# Fitting a nanobody to a Clostridium DUF3783 protein

A site that mixes oily and charged groups poses a problem for any binder: it must cover the nonpolar surface without stripping water from polar atoms and leaving them unpaired. The target here, a DUF3783 domain-containing protein from Clostridium, offered a largely hydrophobic strand alongside helices bearing acidic, basic and aromatic side chains.

Target sequence: MDLINEKVILAYGLTGADEEKFNDLLVKQNILPCRVIKKNMGNVTIREVLRDVKKTEGNSELPNEKLLIFSNFADKELYELIDDIRQIKSSDTILAAVTPTSINWTVSYLMHHLIAEREAYKKSK

Starting nanobody sequence: QLQLVESGGGLVQAGGSMRLSCAASRNIDNTFMGWHRQAPGKQRELVAKIFRGYPKYADSVKGRFTISRDNTKNTVYLQMNSLKVEDTAVYYCAAEFISFLLEYWGQGTQVTVSS

In silico complex, binder last:
Amino acid sequence: MDLINEKVILAYGLTGADEEKFNDLLVKQNILPCRVIKKNMGNVTIREVLRDVKKTEGNSELPNEKLLIFSNFADKELYELIDDIRQIKSSDTILAAVTPTSINWTVSYLMHHLIAEREAYKKSK
Amino acid sequence: QLQLVESGGGLVQAGGSMRLSCAASRNIDNTFMGWHRQAPGKQRELVAKIFRGYPKYADSVKGRFTISRDNTKNTVYLQMNSLKVEDTAVYYCAAEFISFLLEYWGQGTQVTVSS
Repeated sequence: MDLINEKVILAYGLTGADEEKFNDLLVKQNILPCRVIKKNMGNVTIREVLRDVKKTEGNSELPNEKLLIFSNFADKELYELIDDIRQIKSSDTILAAVTPTSINWTVSYLMHHLIAEREAYKKSK
Repeated sequence: QLQLVESGGGLVQAGGSMRLSCAASRNIDNTFMGWHRQAPGKQRELVAKIFRGYPKYADSVKGRFTISRDNTKNTVYLQMNSLKVEDTAVYYCAAEFISFLLEYWGQGTQVTVSS
């Protein structure tokens, strides 16, 4: 199903209790749908994930991280949702919002970009 | 790394207006941008915070201050109207990335409101 113009969360790497806690938050906030990104989807762009493009070849394996990507959320709704997610204790999930630039990035590029930013910040502290 | 540079502070009479600017060294689309202030002998307090087009304000400045941003210039503004002596403080620009709660602060700019 093509979700390019829909309010949607793209999720990668959430498992077990973390997945349950996140799903519980989404149900309470009446946020549907959520689309799963799989570990072998590193060469799929964010746009292609949103359009449900089926790629079965040439993919790279994504890092062992937890990722939530928000698409087409109103600014107020996203502001408040991020606050709620950050109240979940021990969450080390990477959060990102789709932008005109990042929608054209592969999932792998987006993740490595964000991880690099985290590591640079740690070095400056 | 993100660098923030404030400008626009100075001396102004009560009832006057002033506009602060905060230039970021790179894209701020996925950041909460905010202004904080610290008056002599007081704790630093949040004045206004904005994510993309959605702002929030401290009660003490609602209706008088407006936070806005220009993403093409990576710049955030604080328009301060109907200034009061109690608005005198050092104003700091701050950025918080949504991805990892990374916080960056500017050096601050002095705003002095005289009666």

All structures and binding effects described here were computed, and none was measured. Each round made substitutions in the parent, the best nanobody so far, and was judged against it. Numbering runs sequentially along each chain and follows no antibody scheme.

In the starting model, the binder's CDR2 loop lay against the target helix carrying D75 and Y79. CDR1 and CDR3 reached that helix, the strand, and the helical stretch containing target E117 and Y121.

## Round 1: G53K and I98G

The backbone of binder G53 hydrogen-bonded to target D75, while binder I98 lay against target I82, L95, A96 and A97 and bonded through its backbone to target R86. Together, G53K and I98G were far inferior by the score. No reliable pose emerged. Removing a hydrophobic anchor or crowding CDR2 could each have been responsible.

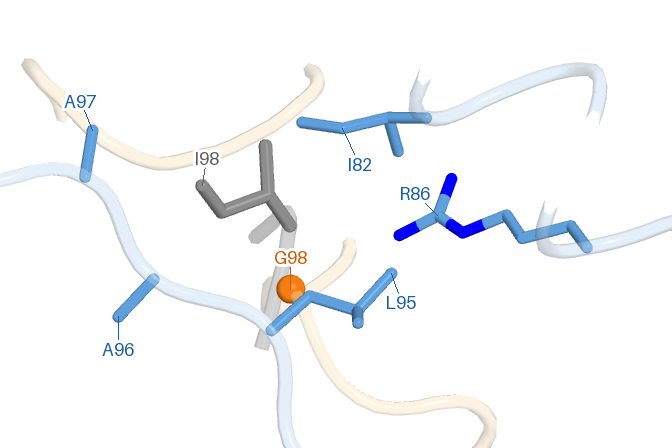
Binder I98G is shown with target I82, R86, L95, A96 and A97, with the old side chain gray, the new orange and target residues blue. Only one of the repeated predictions is pictured each time, with dashes for its possible hydrogen bonds; the text follows the consensus of the predictions, so the two can differ.

## Round 2: R52I and F97H

R52I replaced an arginine that touched target D75 and hydrogen-bonded to the backbone of target V98, and F97H changed a ring resting on target E117. The score rated the pair inferior. The pose shifted: binder I52 made only a backbone bond to D75, while H97 bonded to target E117 and R86. Binder R26 lost its salt bridge to E117. The new bonds apparently did not repay those lost.

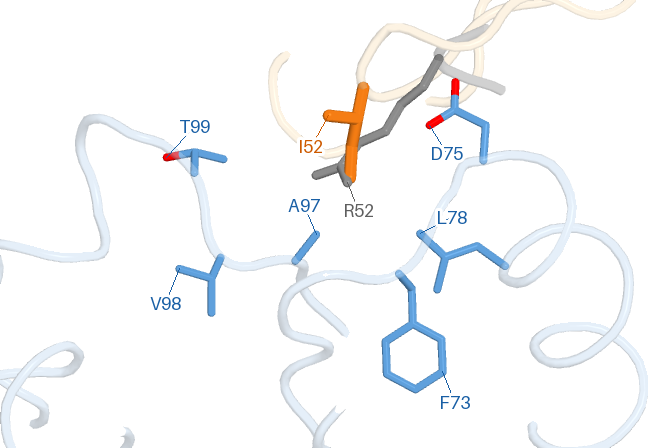
Binder R52I is shown with target D75, L78 and V98.

## Round 3: F51L

Binder F51 sat against target L78 and Y79, and F51L exchanged its ring for a smaller aliphatic group. This design was superior by the score and became the parent. Leucine kept the same partners, and binder R52 gained contact with L78, although binder I98 lost its bond to target R86. Less bulk may have let CDR2 settle more comfortably on the helix.

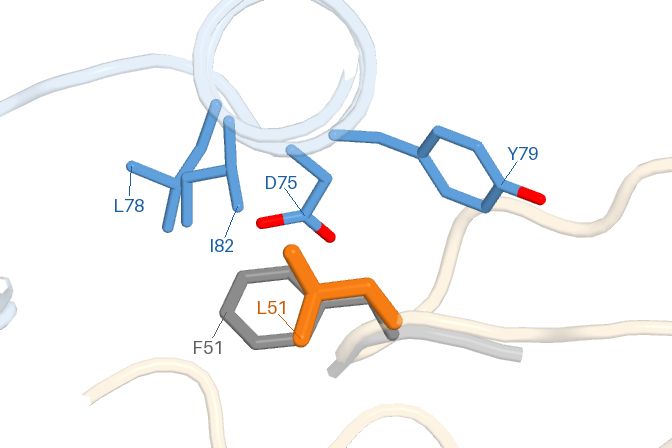
Binder F51L appears beside target L78, Y79 and I82.

## Round 4: L51F and L102E

L51F restored the ring beside target L78 and Y79, while L102E put a charge where leucine had touched target E117 and Y121. By the score, the result was inferior. Binder E102 kept Y121 and formed a salt bridge with target K125, but left E117. Undoing the previous gain might have accounted for the decline, so the glutamate's own effect remained unclear.

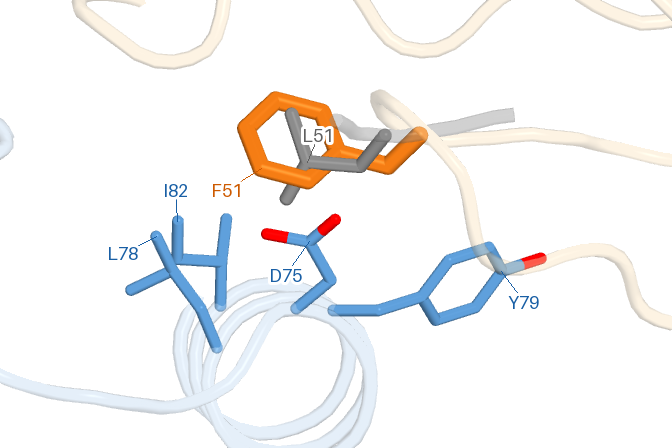
Binder L51F appears beside target L78, Y79 and I82.

## Round 5: S99I

Binder S99 touched target L114 and shared a backbone-to-backbone hydrogen bond with L95 in the target strand. S99I proved far inferior by the score, and the nanobody could not be placed with confidence. A larger, branched side chain may have kept the backbones apart.

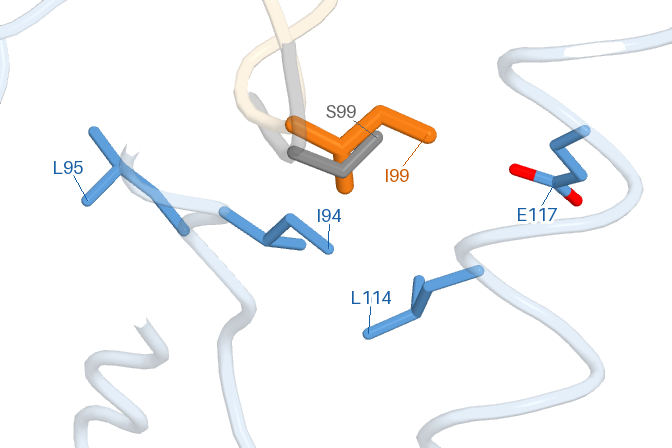
Binder S99I is drawn with target I94, L95, L114 and E117.

## Round 6: G53S

G53S added a small polar side chain where glycine had bonded to target D75 through its backbone. The design was about level by the score, so the parent stayed. Serine kept that bond and added its own to D75, while binder Q1 lost its bond to target A120. A hydrogen bond often gains little when it merely replaces one to water, as may have happened here.

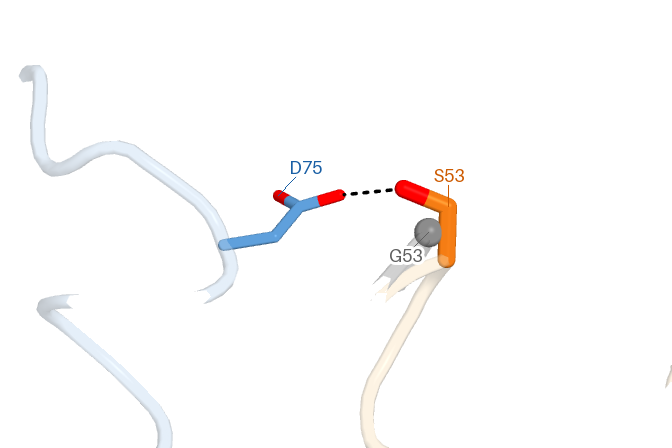
Binder G53S is shown next to target D75.

## Round 7: F97V

Binder F97 leaned on target E117 and made a backbone hydrogen bond to target R86. With F97V, the design was superior by the score and was carried forward. Valine kept the bond but gave up E117. Meanwhile, binder N30 regained its packing and hydrogen bond with target A97, and binder I98 met target L95 again. Trimming the ring probably helped these residues reach the strand.

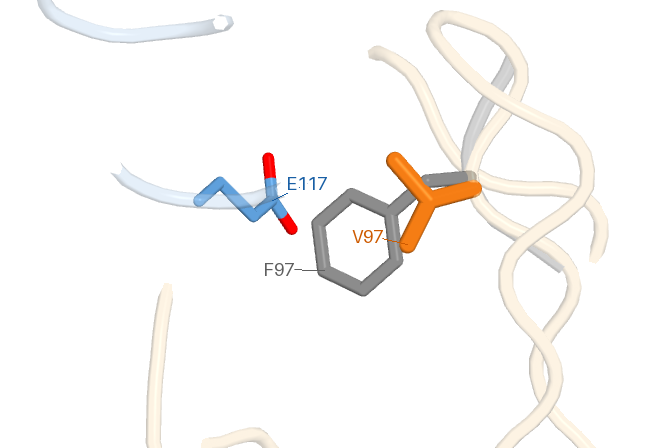
Binder F97V is shown next to target E117.

## Round 8: S99I

S99I was tried on the new parent, whose serine still bonded to the backbone of target L95 and touched target L114. It was again far inferior by the score. Isoleucine kept L114 but lost the backbone bond, and binder R52 came away from target L78 and V98. This supported the idea that bulk here disturbed pairing with the strand.

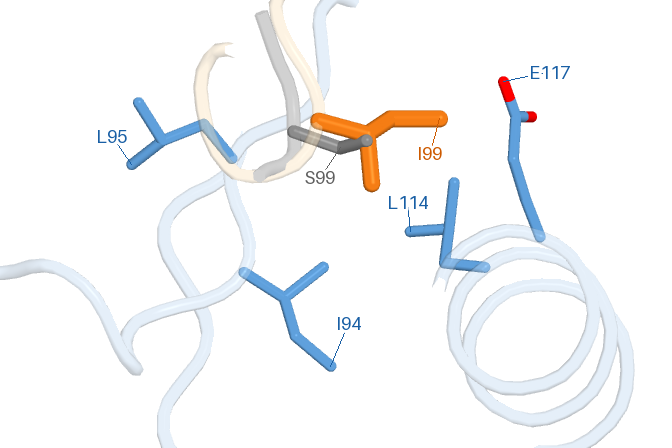
Binder S99I appears among target I94, L95, L114 and E117.

## Round 9: R52Y

Binder R52 lay along target D75 and L78 and bonded to the backbone of target V98. R52Y gave a design far inferior by the score. Tyrosine traded all of these for contact with target T99, and binder N30 lost its packing against target A97. A rigid ring seemed unable to follow arginine's long, flexible path.

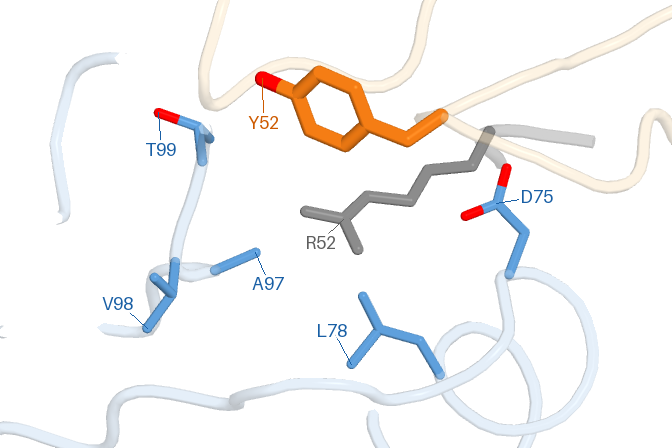
Binder R52Y is drawn with target D75, L78, V98 and T99.

## Round 10: G53S and F100D

G53S returned beside target D75, now with F100D, which replaced a ring touching target I94, L114, I115 and R118. The combination was superior by the score, and both substitutions entered the parent. Binder S53 added its bond to D75, and binder D100 exchanged the hydrophobic contacts for a salt bridge with R118, which binder L102 now also touched. Since G53S alone had changed little on an earlier parent, the charge pairing was the likelier contributor, but F100D was never tested alone.

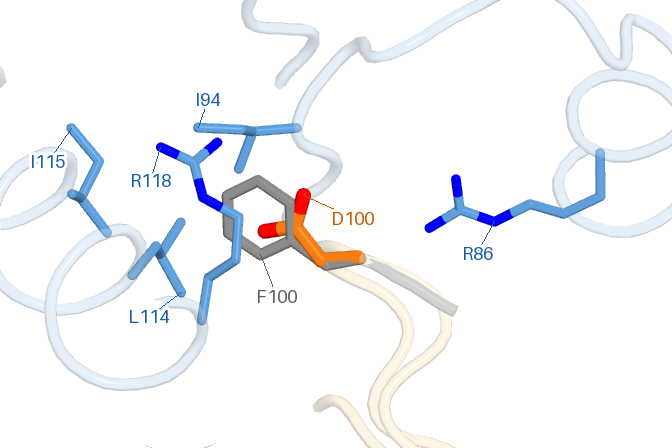
Binder F100D appears among target I94, L114, I115 and R118.

## Round 11: R52L

R52L put leucine in place of the arginine spanning target D75, L78 and V98. The score placed it as far inferior, and no dependable pose was found. Leucine is shorter, uncharged and unable to donate a side-chain hydrogen bond, which probably made it a poor stand-in.

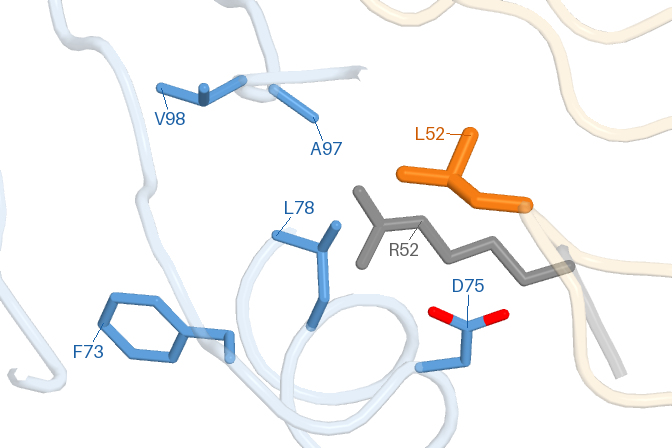
Binder R52L is shown with target D75, L78 and V98.

## Round 12: Y104N

Binder Y104 rested against target Y121, and Y104N swapped its ring for a small amide. By the score, this was far inferior. Asparagine still touched Y121, but binder Q1 lost its bond to target A120 and binder R26 its salt bridge to target E117. The broad ring may have braced this side of the interface.

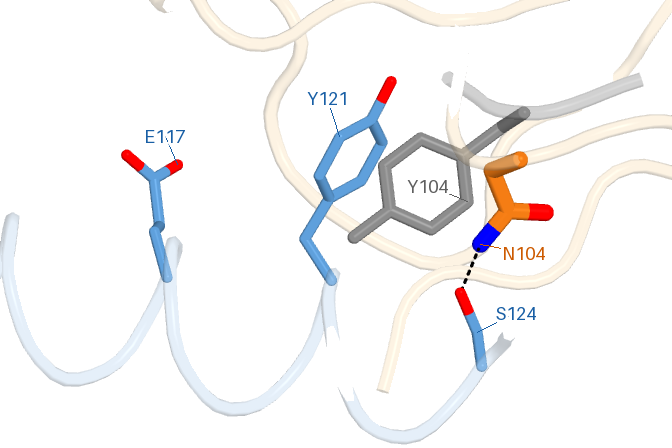
Binder Y104N is drawn with target E117, Y121 and S124.

## Round 13: R52K and S99T

R52K retained a positive charge at the position contacting target D75, L78 and V98, while S99T added a methyl group to the serine by target L95 and L114. The pair came out far inferior by the score. In a shifted pose, lysine kept the packing but lost the V98 bond, and threonine touched target I94 without bonding to L95. Even conservative changes appeared to upset bonds to the target backbone, though their shares could not be separated.

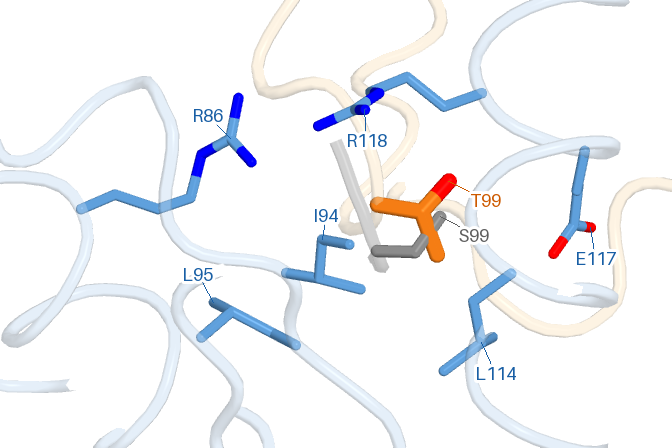
Binder S99T appears among target I94, L95 and L114.

## Round 14: Y104H

Y104H placed a smaller aromatic ring where tyrosine had met target Y121. It was inferior by the score, though less severely than Y104N. Histidine kept the contact, but binder Q1 and I98 lost their bonds to target A120 and R86, respectively. A small ring perhaps supplied only part of tyrosine's support.

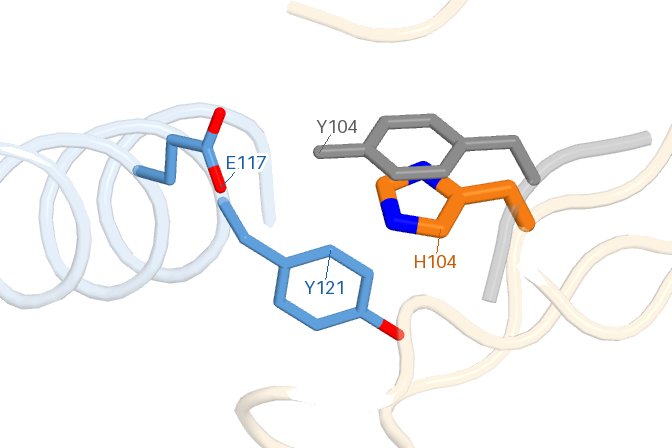
Binder Y104H is shown beside target E117 and Y121.

## Round 15: Y54L

Binder Y54 covered target D75, K76 and Y79. The substitution Y54L was far inferior by the score and left the pose uncertain. No contacts could be read, but leucine plausibly lacked the flat surface needed to span that part of the helix.

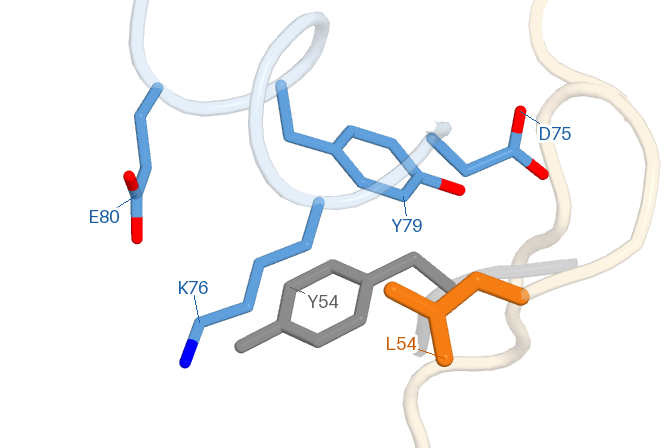
Binder Y54L is drawn with target D75, K76, Y79 and E80.

## Round 16: F32I and D100F

F32I changed a ring lying on target Y79 and I82, and D100F replaced the aspartate paired with target R118. This design was far inferior by the score. Binder I32 no longer reached I82, and binder F100 regained target I94 and L114 at the expense of the salt bridge. Either loss could have mattered, and the recovered hydrophobic contact evidently did not compensate.

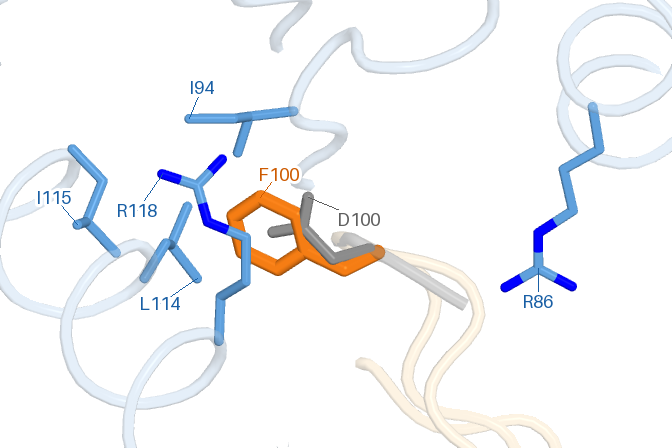
Binder D100F appears among target I94, L114, I115 and R118.

## Round 17: I98W and S99V

Binder I98 nestled against target I82, L95 and A96 and bonded to target R86, while binder S99 paired with the L95 backbone. Enlarging both through I98W and S99V was far inferior by the score. Tryptophan additionally reached target L78 and A97, but the R86 and L95 bonds disappeared, as did binder N30's hold on A97. The added bulk probably displaced the loops from the strand.

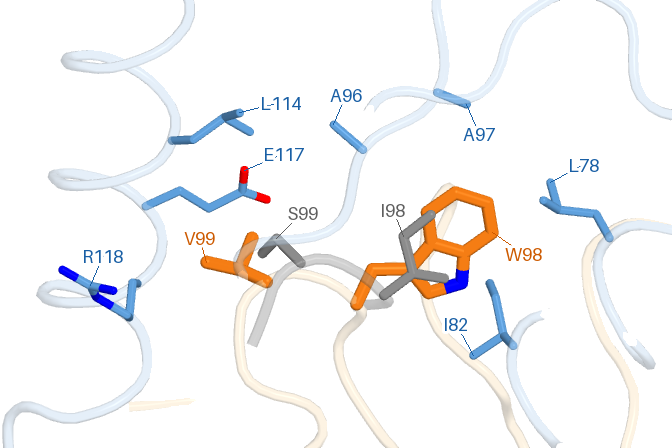
Binder I98W and S99V are shown with target L78, I82, A96, A97 and L114.

## Round 18: R52Y and Y54D

R52Y altered the arginine at target D75, L78 and V98, and Y54D the ring over target D75, K76 and Y79. The score judged them far inferior. Binder Y52 did bond to the V98 backbone this time, but it lay on target T99 and P100, away from L78. Binder D54 kept only D75. Poorer coverage of the helix and an acid beside an acid were both plausible causes.

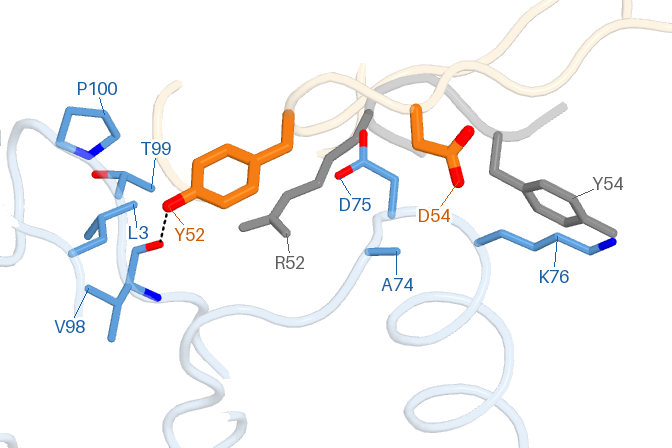
Binder R52Y and Y54D are drawn with target D75, K76, V98, T99 and P100.

## Round 19: I50R

Binder I50 only grazed target Y79, and I50R introduced a long, charged side chain there. The outcome was far inferior by the score, with no trustworthy pose. So faint a contact did not explain this, but isoleucine may have supported the nanobody's own fold beneath CDR2.

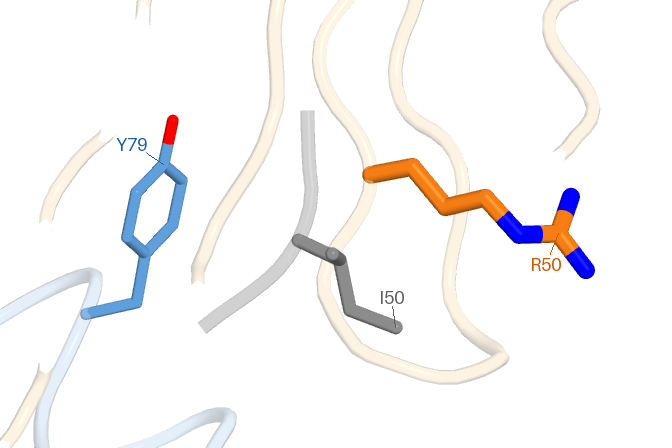
Binder I50R is shown near target Y79.

## The final design and what the target favors

The best design came from round 10 and carried F51L, G53S, F97V and F100D. It was far superior to the start by the score, and its interface was predicted with confidence.

Final nanobody sequence: QLQLVESGGGLVQAGGSMRLSCAASRNIDNTFMGWHRQAPGKQRELVAKILRSYPKYADSVKGRFTISRDNTKNTVYLQMNSLKVEDTAVYYCAAEVISDLLEYWGQGTQVTVSS

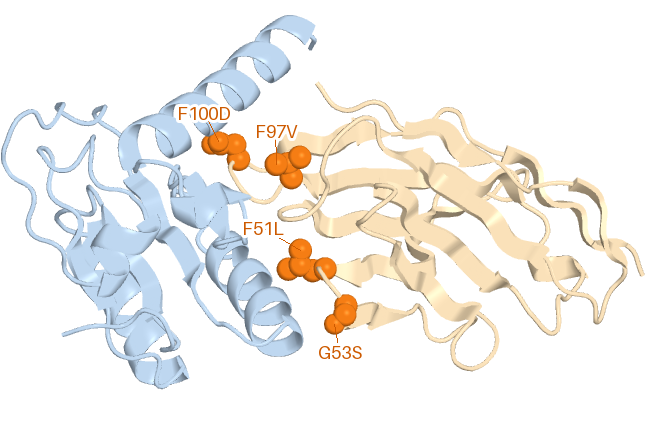
The whole final complex shows the target in pale blue, the binder in pale orange and the side chains that differ from the start as orange spheres.

The predictions favored a binder that hydrogen-bonded to the target's backbone in and just beyond the strand: binder S99 to target L95, N30 to A97, and R52 to V98. Position 99 did best as a small serine, beside the hydrophobic I98. At position 52, only arginine combined the V98 bond with packing on target D75 and L78.

On the helices, the models preferred tyrosine at binder position 54, over target D75, K76 and Y79, and at position 104, against target Y121. Smaller aliphatic residues suited binder positions 51 and 97 better than phenylalanine. Paired substitutions gave less direct support for an acid at binder position 100, facing target R118, and for keeping binder F32, while serine was at least tolerated at position 53.

For predicted affinity, the changes to avoid in the binder were branching or bulk at position 99, replacement of R52, smaller side chains at 54 or 104, and arginine at 50. The predictions generally did not favor extra contacts gained at the cost of bonds to the target's strand.